# Nanobody mutants against an Azoarcus anti-anti-sigma factor

The target, an anti-anti-sigma factor from Azoarcus: MSHPADTDQPDAEDRLRVALTGDVDIYAAETLKAQLLDQLLRTRVLELDLAEVSLIDTAGMQILVLLKRTAEREGRELRLSQHSATAAEAIQFLGLGPFFGDPLPIQPQWT

The starting nanobody: QVQLQESGGGLVQAGGSLRLSCAASGNPDVLRDAGWYRQAPGKEREFVAAILGRNLTIYADSVKGRFTISRDNAKNTVYLQMNSLKPEDTAVYYCASFSKEYWGQGTQVTVSS

Computed backbone of the complex, before any changes:
């Protein structure tokens, strides 16, 4: 039985969260793919914090799609969260919201 | 032959700061995609931060907001600014070039409480 002070944060080893800042684009693509695939395979859940993403181009989006498909194939979970306006718009423009399945923070709720 | 030289480690009190440097000799492209890892005694090496492409930086959640990775292309050097250090940050820190799979020899960071 765990002591509350020793185990207040369960699942740290079962969940990995990394923050992306800047442009998720062709210039970073090959190294980013390798790094995120490595991290995905080390955990049950990989969460990508997209709050500070300023751009996702086609290559960047292809990496996110690959990660999602790989997670499903390997019995792991990819979560996208905290989407910047730019990240949310890119996902919505391509119709990929249902594919990823994460809530998007920008919804036109004003209508 | 490309060599990666880490520096800037040492002993610091909790709450303190250190700046690690990783200088590459030779080919300036070697640090275009670069990062930092750390390894505490008895533990596996873990990812800390990376800088990729033009401006993409990636941080492990445990260091986000406290550490900042940066690159100075003119000096062929990558930095890790470490603020608000905690005893759990104690480790040997390694610089890596992702494009050439080079690693530095490591620099010890020890954070006392």
């Amino acid at each position: 039985m765990s002591h509350p002070a020793d185990t207040d944060q369960p699942d740290a080893e079962d969940r990995l969260r990394v923050a992306l800042t800047g442009d998720v684009d062709i210039y970073a693509a090959e190294t980013l793919k390798a790094q995120l695939l490595d991290q995905l395979l080390r955990t049950r859940v990989l969460e990508l914090d997209l709050a500070e993403v300023s751009l996702i181009d086609t290559a960047g989006m292809q990496i996110l799609v690959l990660l999602k498909r790989t997670a499903e194939r390997e019995g792991r979970e990819l979560r996208l969260s905290q989407h910047s306006a730019t990240a949310a718009e890119a996902i919505q423009f391509l119709g990929l919201g249902p594919f990823f399945g994460d809530p998007l923070p920008i919804q036109p709720q004003w209508t | 032959q490309v060599q990666l030289q880490e520096s800037g480690g040492g002993l610091v009190q909790a709450g303190g700061s250190l700046r690690l440097s990783c200088a590459a000799s030779g080919n300036p492209d070697v640090l275009r995609d670069a990062g930092w890892y750390r390894q505490a005694p008895g533990k596996e090496r873990e990812f800390v931060a990376a800088i990729l492409g033009r401006n993409l930086t990636i941080y492990a959640d445990s260091v986000k907001g406290r550490f900042t990775i940066s690159r100075d292309n003119a000096k062929n050097t990558v930095y890790l600014q470490m603020n608000s250090l905690k005893p759990e940050d104690t480790a040997v820190y390694y610089c890596a070039s992702f494009s050439k799979e080079y690693w530095g020899q490591g620099t010890q960071v020890t954070v006392s409480s």

Residues are numbered sequentially along each chain, not by an antibody scheme. The site on the target comprises a strand (R17 to T21), the loop after it (G22 to V24), a helical face (Y27, A28, T31, L32, Q35, L36 and Q39) and E52 in another loop. All structures here are models, and every verdict on binding is a prediction drawn from them, not a measurement.

Mutations are always in the nanobody. Each mutant is made from and compared with the template, the best design so far, which at first is the starting nanobody.

1. What does R54I, in CDR2, do to binding? It is predicted to diminish binding greatly. The nanobody's R54 rests against the target's Y27, whereas the mutant cannot be placed on the target with confidence. A short, branched isoleucine may lack the reach or charge that lets arginine lie along an aromatic ring.

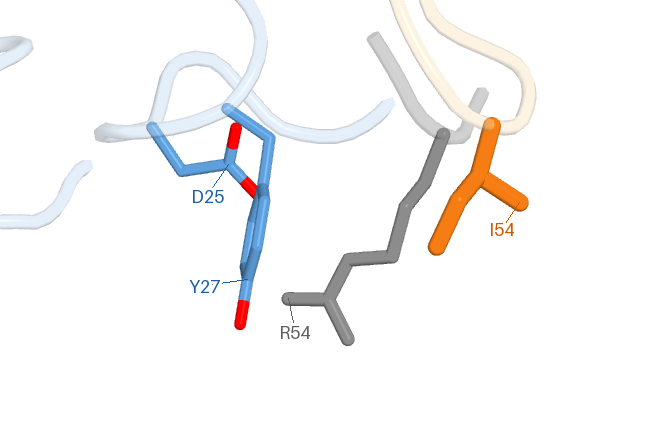
R54I laid onto the template's pose near target D25 and Y27, with the old side chain gray, the new one orange and target residues blue. Only one of the repeated predictions is pictured each time, with dashes for its possible hydrogen bonds; only those that persist from model to model count as bonds in the text.

2. How does F98L, in CDR3, fare? It is computed to be favorable and joins the template. Leucine touches the same helix residues as phenylalanine, the target's T31 and Q35. The contacts alone do not explain the gain, though a smaller, more flexible nonpolar group may fit the helix surface more easily.

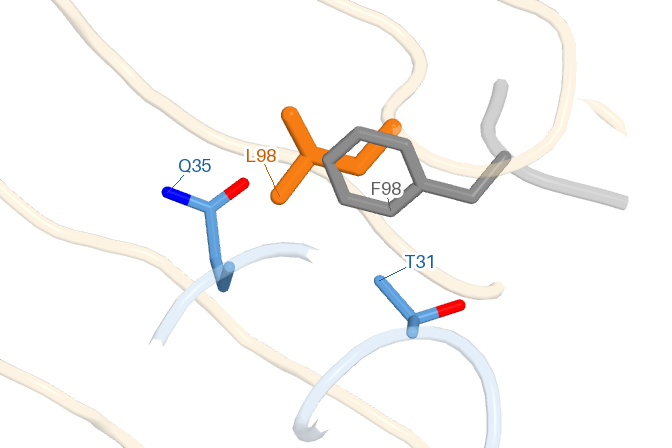
F98L with target T31 and Q35.

3. What follows from D33I, in CDR1? The mutation is computed to be highly unfavorable. The nanobody's D33 sits against the target's T31 and hydrogen-bonds to it, but with isoleucine no reliable pose emerges. The new side chain has neither charge nor hydrogen-bonding groups, so the loss of the carboxylate is a plausible cause.

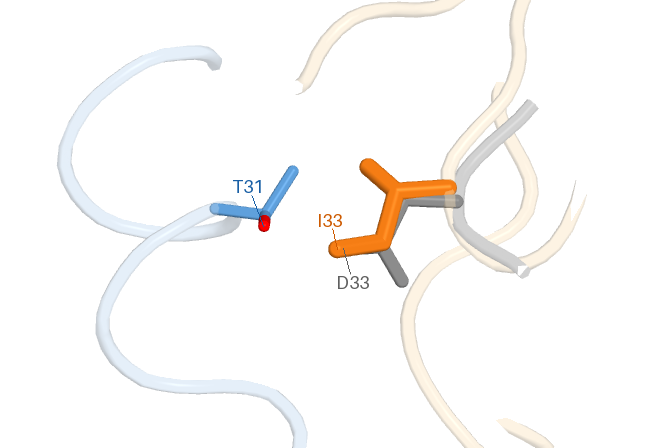
D33I with target T31.

4. What is the effect of N55I, in CDR2? It is predicted to diminish binding sharply. The nanobody's N55 nestles against the target's D23, hydrogen-bonding to both its backbone and its side chain. Isoleucine can make neither bond, which may be why the mutant's placement is uncertain.

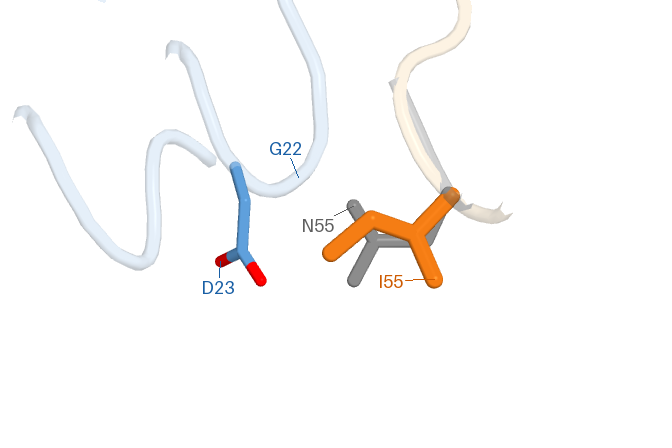
N55I laid onto the template's pose, with target G22 and D23.

5. How does R54S compare with the template? It is computed to be strongly unfavorable. Arginine's contact with the target's Y27 again gives way to a complex that cannot be modeled with confidence. Serine is polar but tiny, so polarity alone seems unable to replace a long, positively charged side chain.

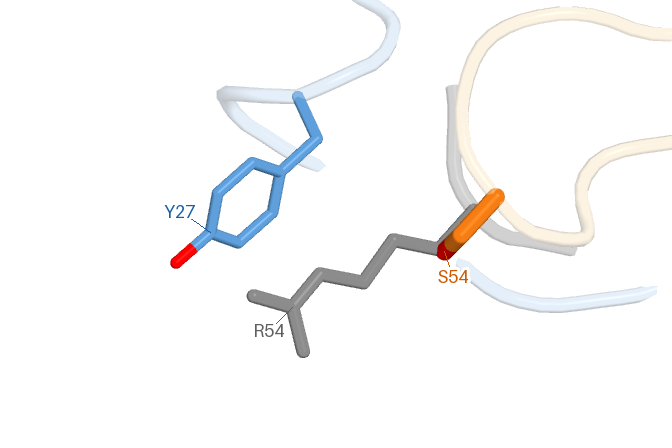
R54S laid onto the template's pose, with target Y27.

6. What happens with E101M, in CDR3? The mutation is predicted to diminish binding greatly. The nanobody's E101 only grazes P4, near the target's N-terminus, and methionine finds no lasting contact. So marginal a contact does not account for so large an effect.

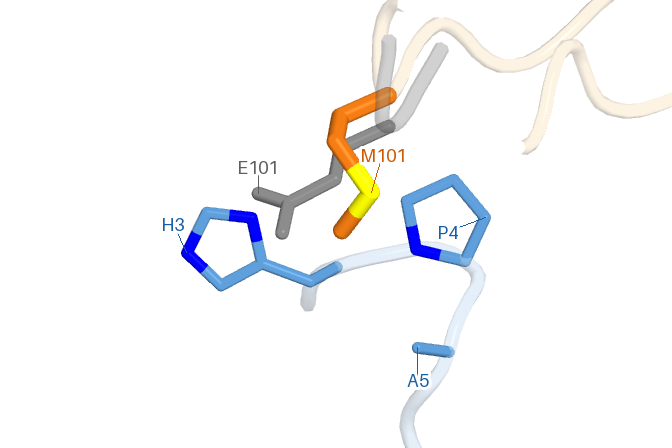
E101M with target H3, P4 and A5.

7. And E101L, at the same position? This is also computed to be highly unfavorable. Leucine has no consistent partner on the target, where glutamate brushes P4. Both replacements exchange an acid for a nonpolar group, so glutamate may matter indirectly, through its charge or the shape of CDR3.

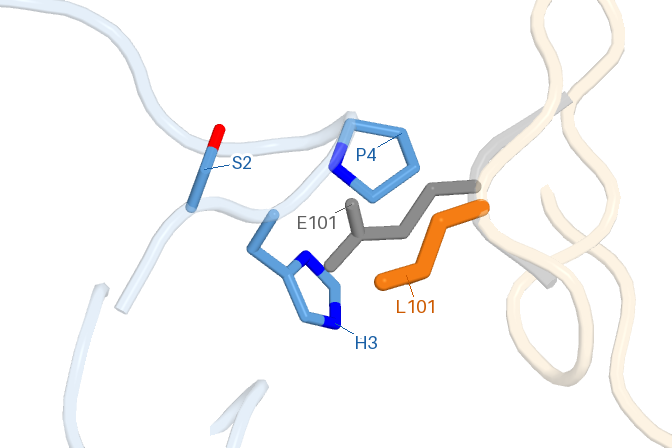
E101L with target S2, H3 and P4.

8. What does S99Y, in CDR3, bring? It is predicted to diminish binding. The nanobody's S99 lies just within reach of the target's T31, and tyrosine, for all its size, keeps no stable contact. The ring may disturb the loop next to the nanobody's L98, but the contacts leave the cause open.

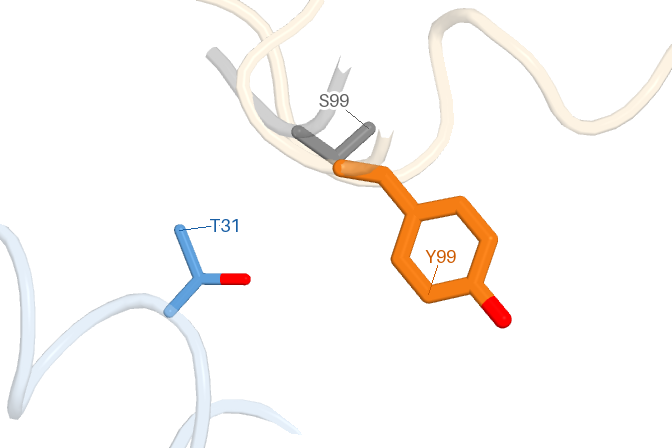
S99Y with target T31.

9. How does R54L turn out? It is computed to be very unfavorable. The nanobody adopts a different pose, in which leucine has no persistent contact to replace arginine's with the target's Y27. Taken with isoleucine and serine, this suggests that arginine's length or charged tip helps hold the original orientation.

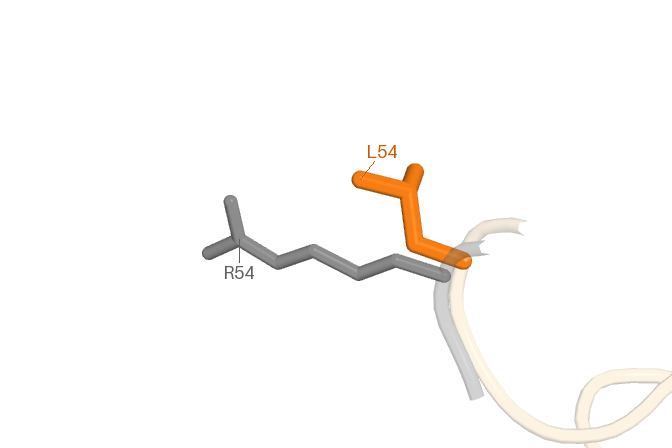
R54L, with the template laid onto the mutant's pose.

10. What is the result of N55Y? It is predicted to diminish binding severely. Asparagine's two hydrogen bonds to the target's D23 belong to a pose that this mutant does not confidently reproduce. Tyrosine can hydrogen-bond, but its hydroxyl sits at the far end of a bulky ring. As with isoleucine, the compact amide is probably what is missed.

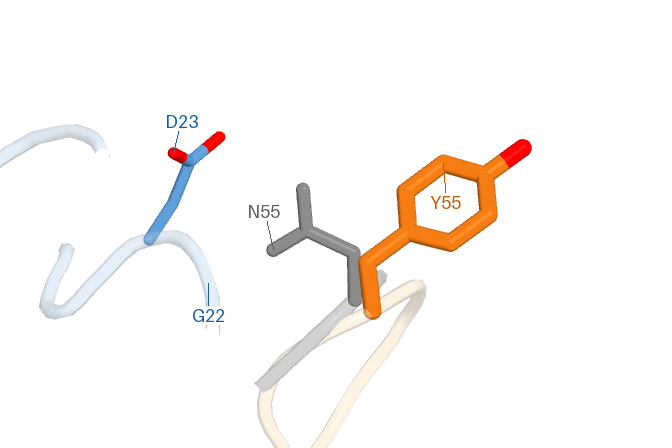
N55Y laid onto the template's pose, with target G22 and D23.

11. What does L56Y, in CDR2, do? It is computed to be strongly unfavorable. The nanobody's L56 tucks between the target's loop and helix, touching D23, A28 and L32, while the tyrosine mutant yields no dependable pose. That space is likely too tight for a rigid ring with a polar tip.

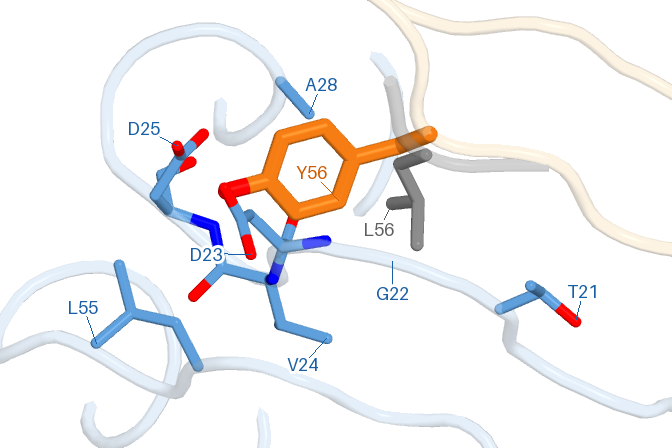
L56Y laid onto the template's pose, with target T21 to D25, A28 and L55.

12. How does D33N affect binding? It is predicted to diminish binding greatly. Yet asparagine, like aspartate, lies against the target's T31 and hydrogen-bonds to it, so the contacts do not explain the drop. Since both this mutation and D33I remove a negative charge, the carboxylate itself may be what counts.

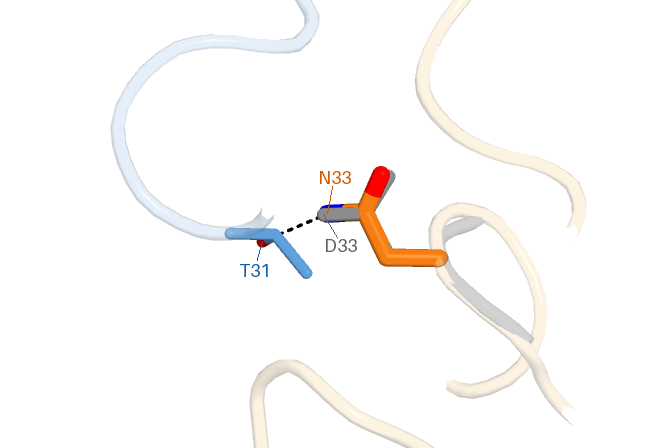
D33N with target T31.

13. What comes of I58L, in CDR2? It is predicted to boost binding and is carried forward. Isoleucine touches V18 and L20 on the target's strand; leucine keeps both and also reaches L32 on the helix. The nanobody's L56 gains a contact too, with the target's V24. Branching farther from the backbone seems to let leucine fill the nonpolar groove between strand and helix more fully.

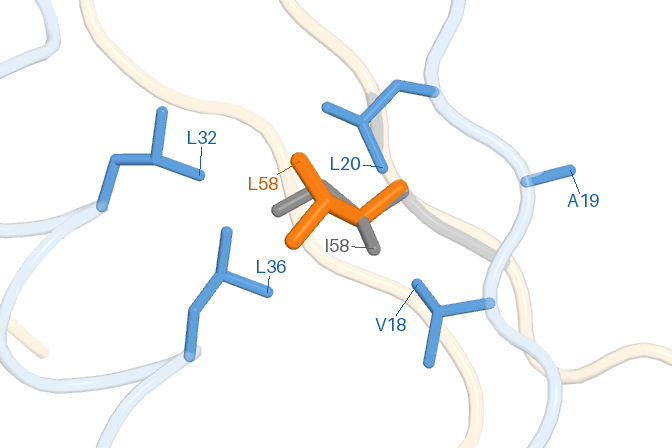
I58L with target V18, A19, L20, L32 and L36.

14. What about T57S, in CDR2? The mutation is computed to be favorable and becomes part of the template. Both threonine and serine make a backbone-to-backbone hydrogen bond with the target's T21. Dropping a methyl group may ease this pairing, but the contacts show no difference that would confirm it.

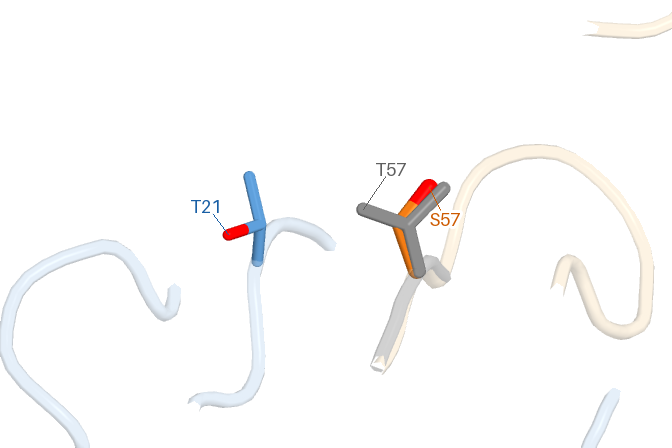
T57S with target T21.

15. How does L52S, in CDR2, perform? It is predicted to diminish binding drastically. The nanobody's L52 covers A28, T31 and L32 on the target's helix, and with serine the model settles on no trustworthy arrangement. A small hydroxyl-bearing side chain probably leaves this largely nonpolar patch poorly covered.

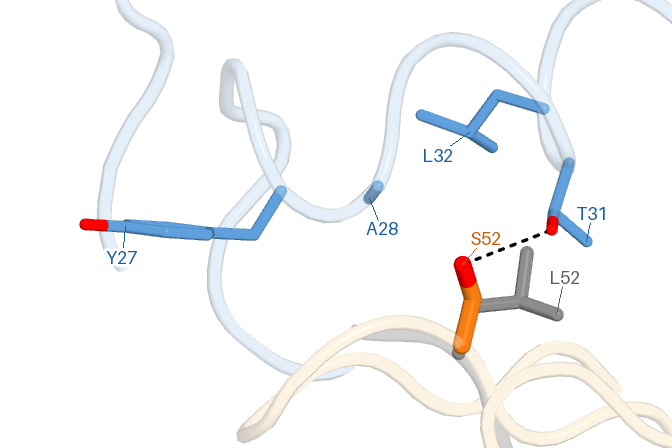
L52S with target Y27, A28, T31 and L32.

16. What does L58I do in the present template? This reversal is computed to be unfavorable. Isoleucine still meets the target's V18 and L20 but loses leucine's contact with L32. The preference for leucine thus holds with serine at nanobody position 57, supporting the idea that reaching the helix matters.

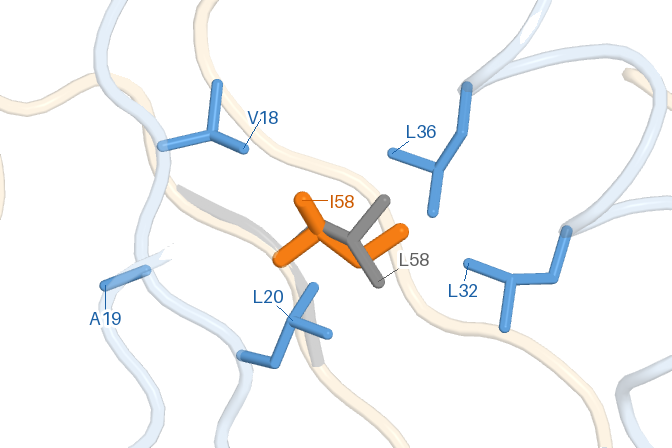
L58I with target V18, A19, L20, L32 and L36.

17. What is the effect of L52V? It is predicted to leave binding about the same, and the template keeps leucine. Valine retains the contacts with the target's A28 and T31 but falls short of L32. Set beside serine, this suggests that nonpolar cover of the first two matters more at this position than touching the third.

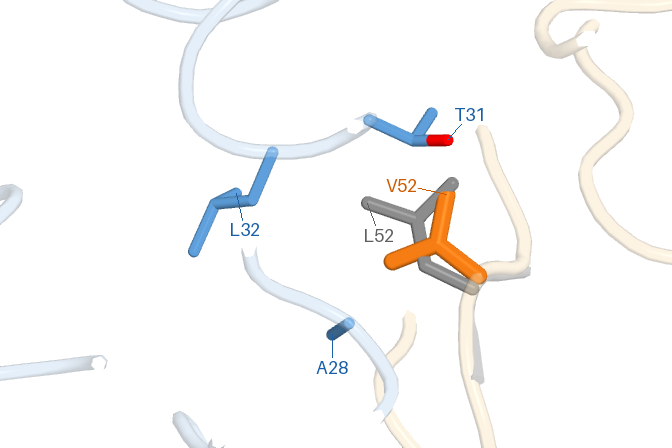
L52V with target A28, T31 and L32.

The best design overall is T57S/I58L/F98L. Its interface is modeled with confidence, and it is predicted to bind far better than the starting nanobody.

Its sequence: QVQLQESGGGLVQAGGSLRLSCAASGNPDVLRDAGWYRQAPGKEREFVAAILGRNLSLYADSVKGRFTISRDNAKNTVYLQMNSLKPEDTAVYYCASLSKEYWGQGTQVTVSS

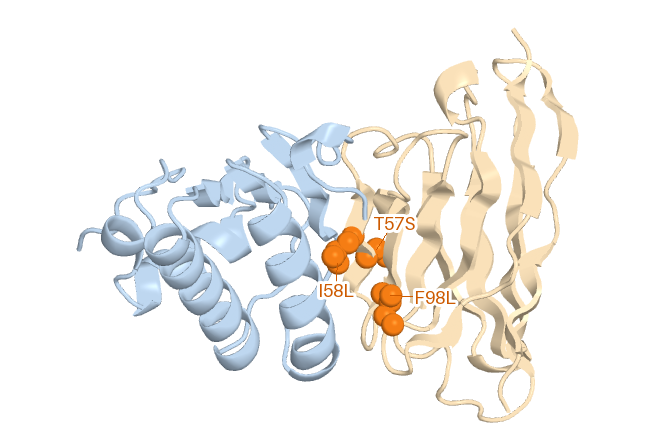
The whole final complex, with the target pale blue, the nanobody pale orange and the side chains that differ from the start as orange spheres.

What, then, does this target want from a binder? The predictions favor aliphatic side chains of moderate size on its strand and helix. In the nanobody, that means L58 against target V18, L20 and L32; L56 against target G22 to V24, A28 and L32; leucine or valine at 52 over target A28 and T31; and L98 against target T31 and Q35.

Around this core, they favor keeping the nanobody's D33 at target T31, R54 at target Y27 and the amide of N55 at target D23, along with E101 despite its scant contact. Backbone pairing runs from nanobody S57, Y59 and D61 to target T21, A19 and R17, with serine preferred over threonine at 57. The nanobody's Y37 hydrogen-bonds to target Q35, and its K64 hydrogen-bonds to target T21 and forms a salt bridge with target E52, though Y37, Y59, D61 and K64 remain untested by mutation.

The predictions argue against tyrosine at nanobody positions 55, 56 and 99, serine at 52, shortening R54, neutralizing D33, and trading the polar side chains at 33, 54, 55 and 101 for nonpolar ones.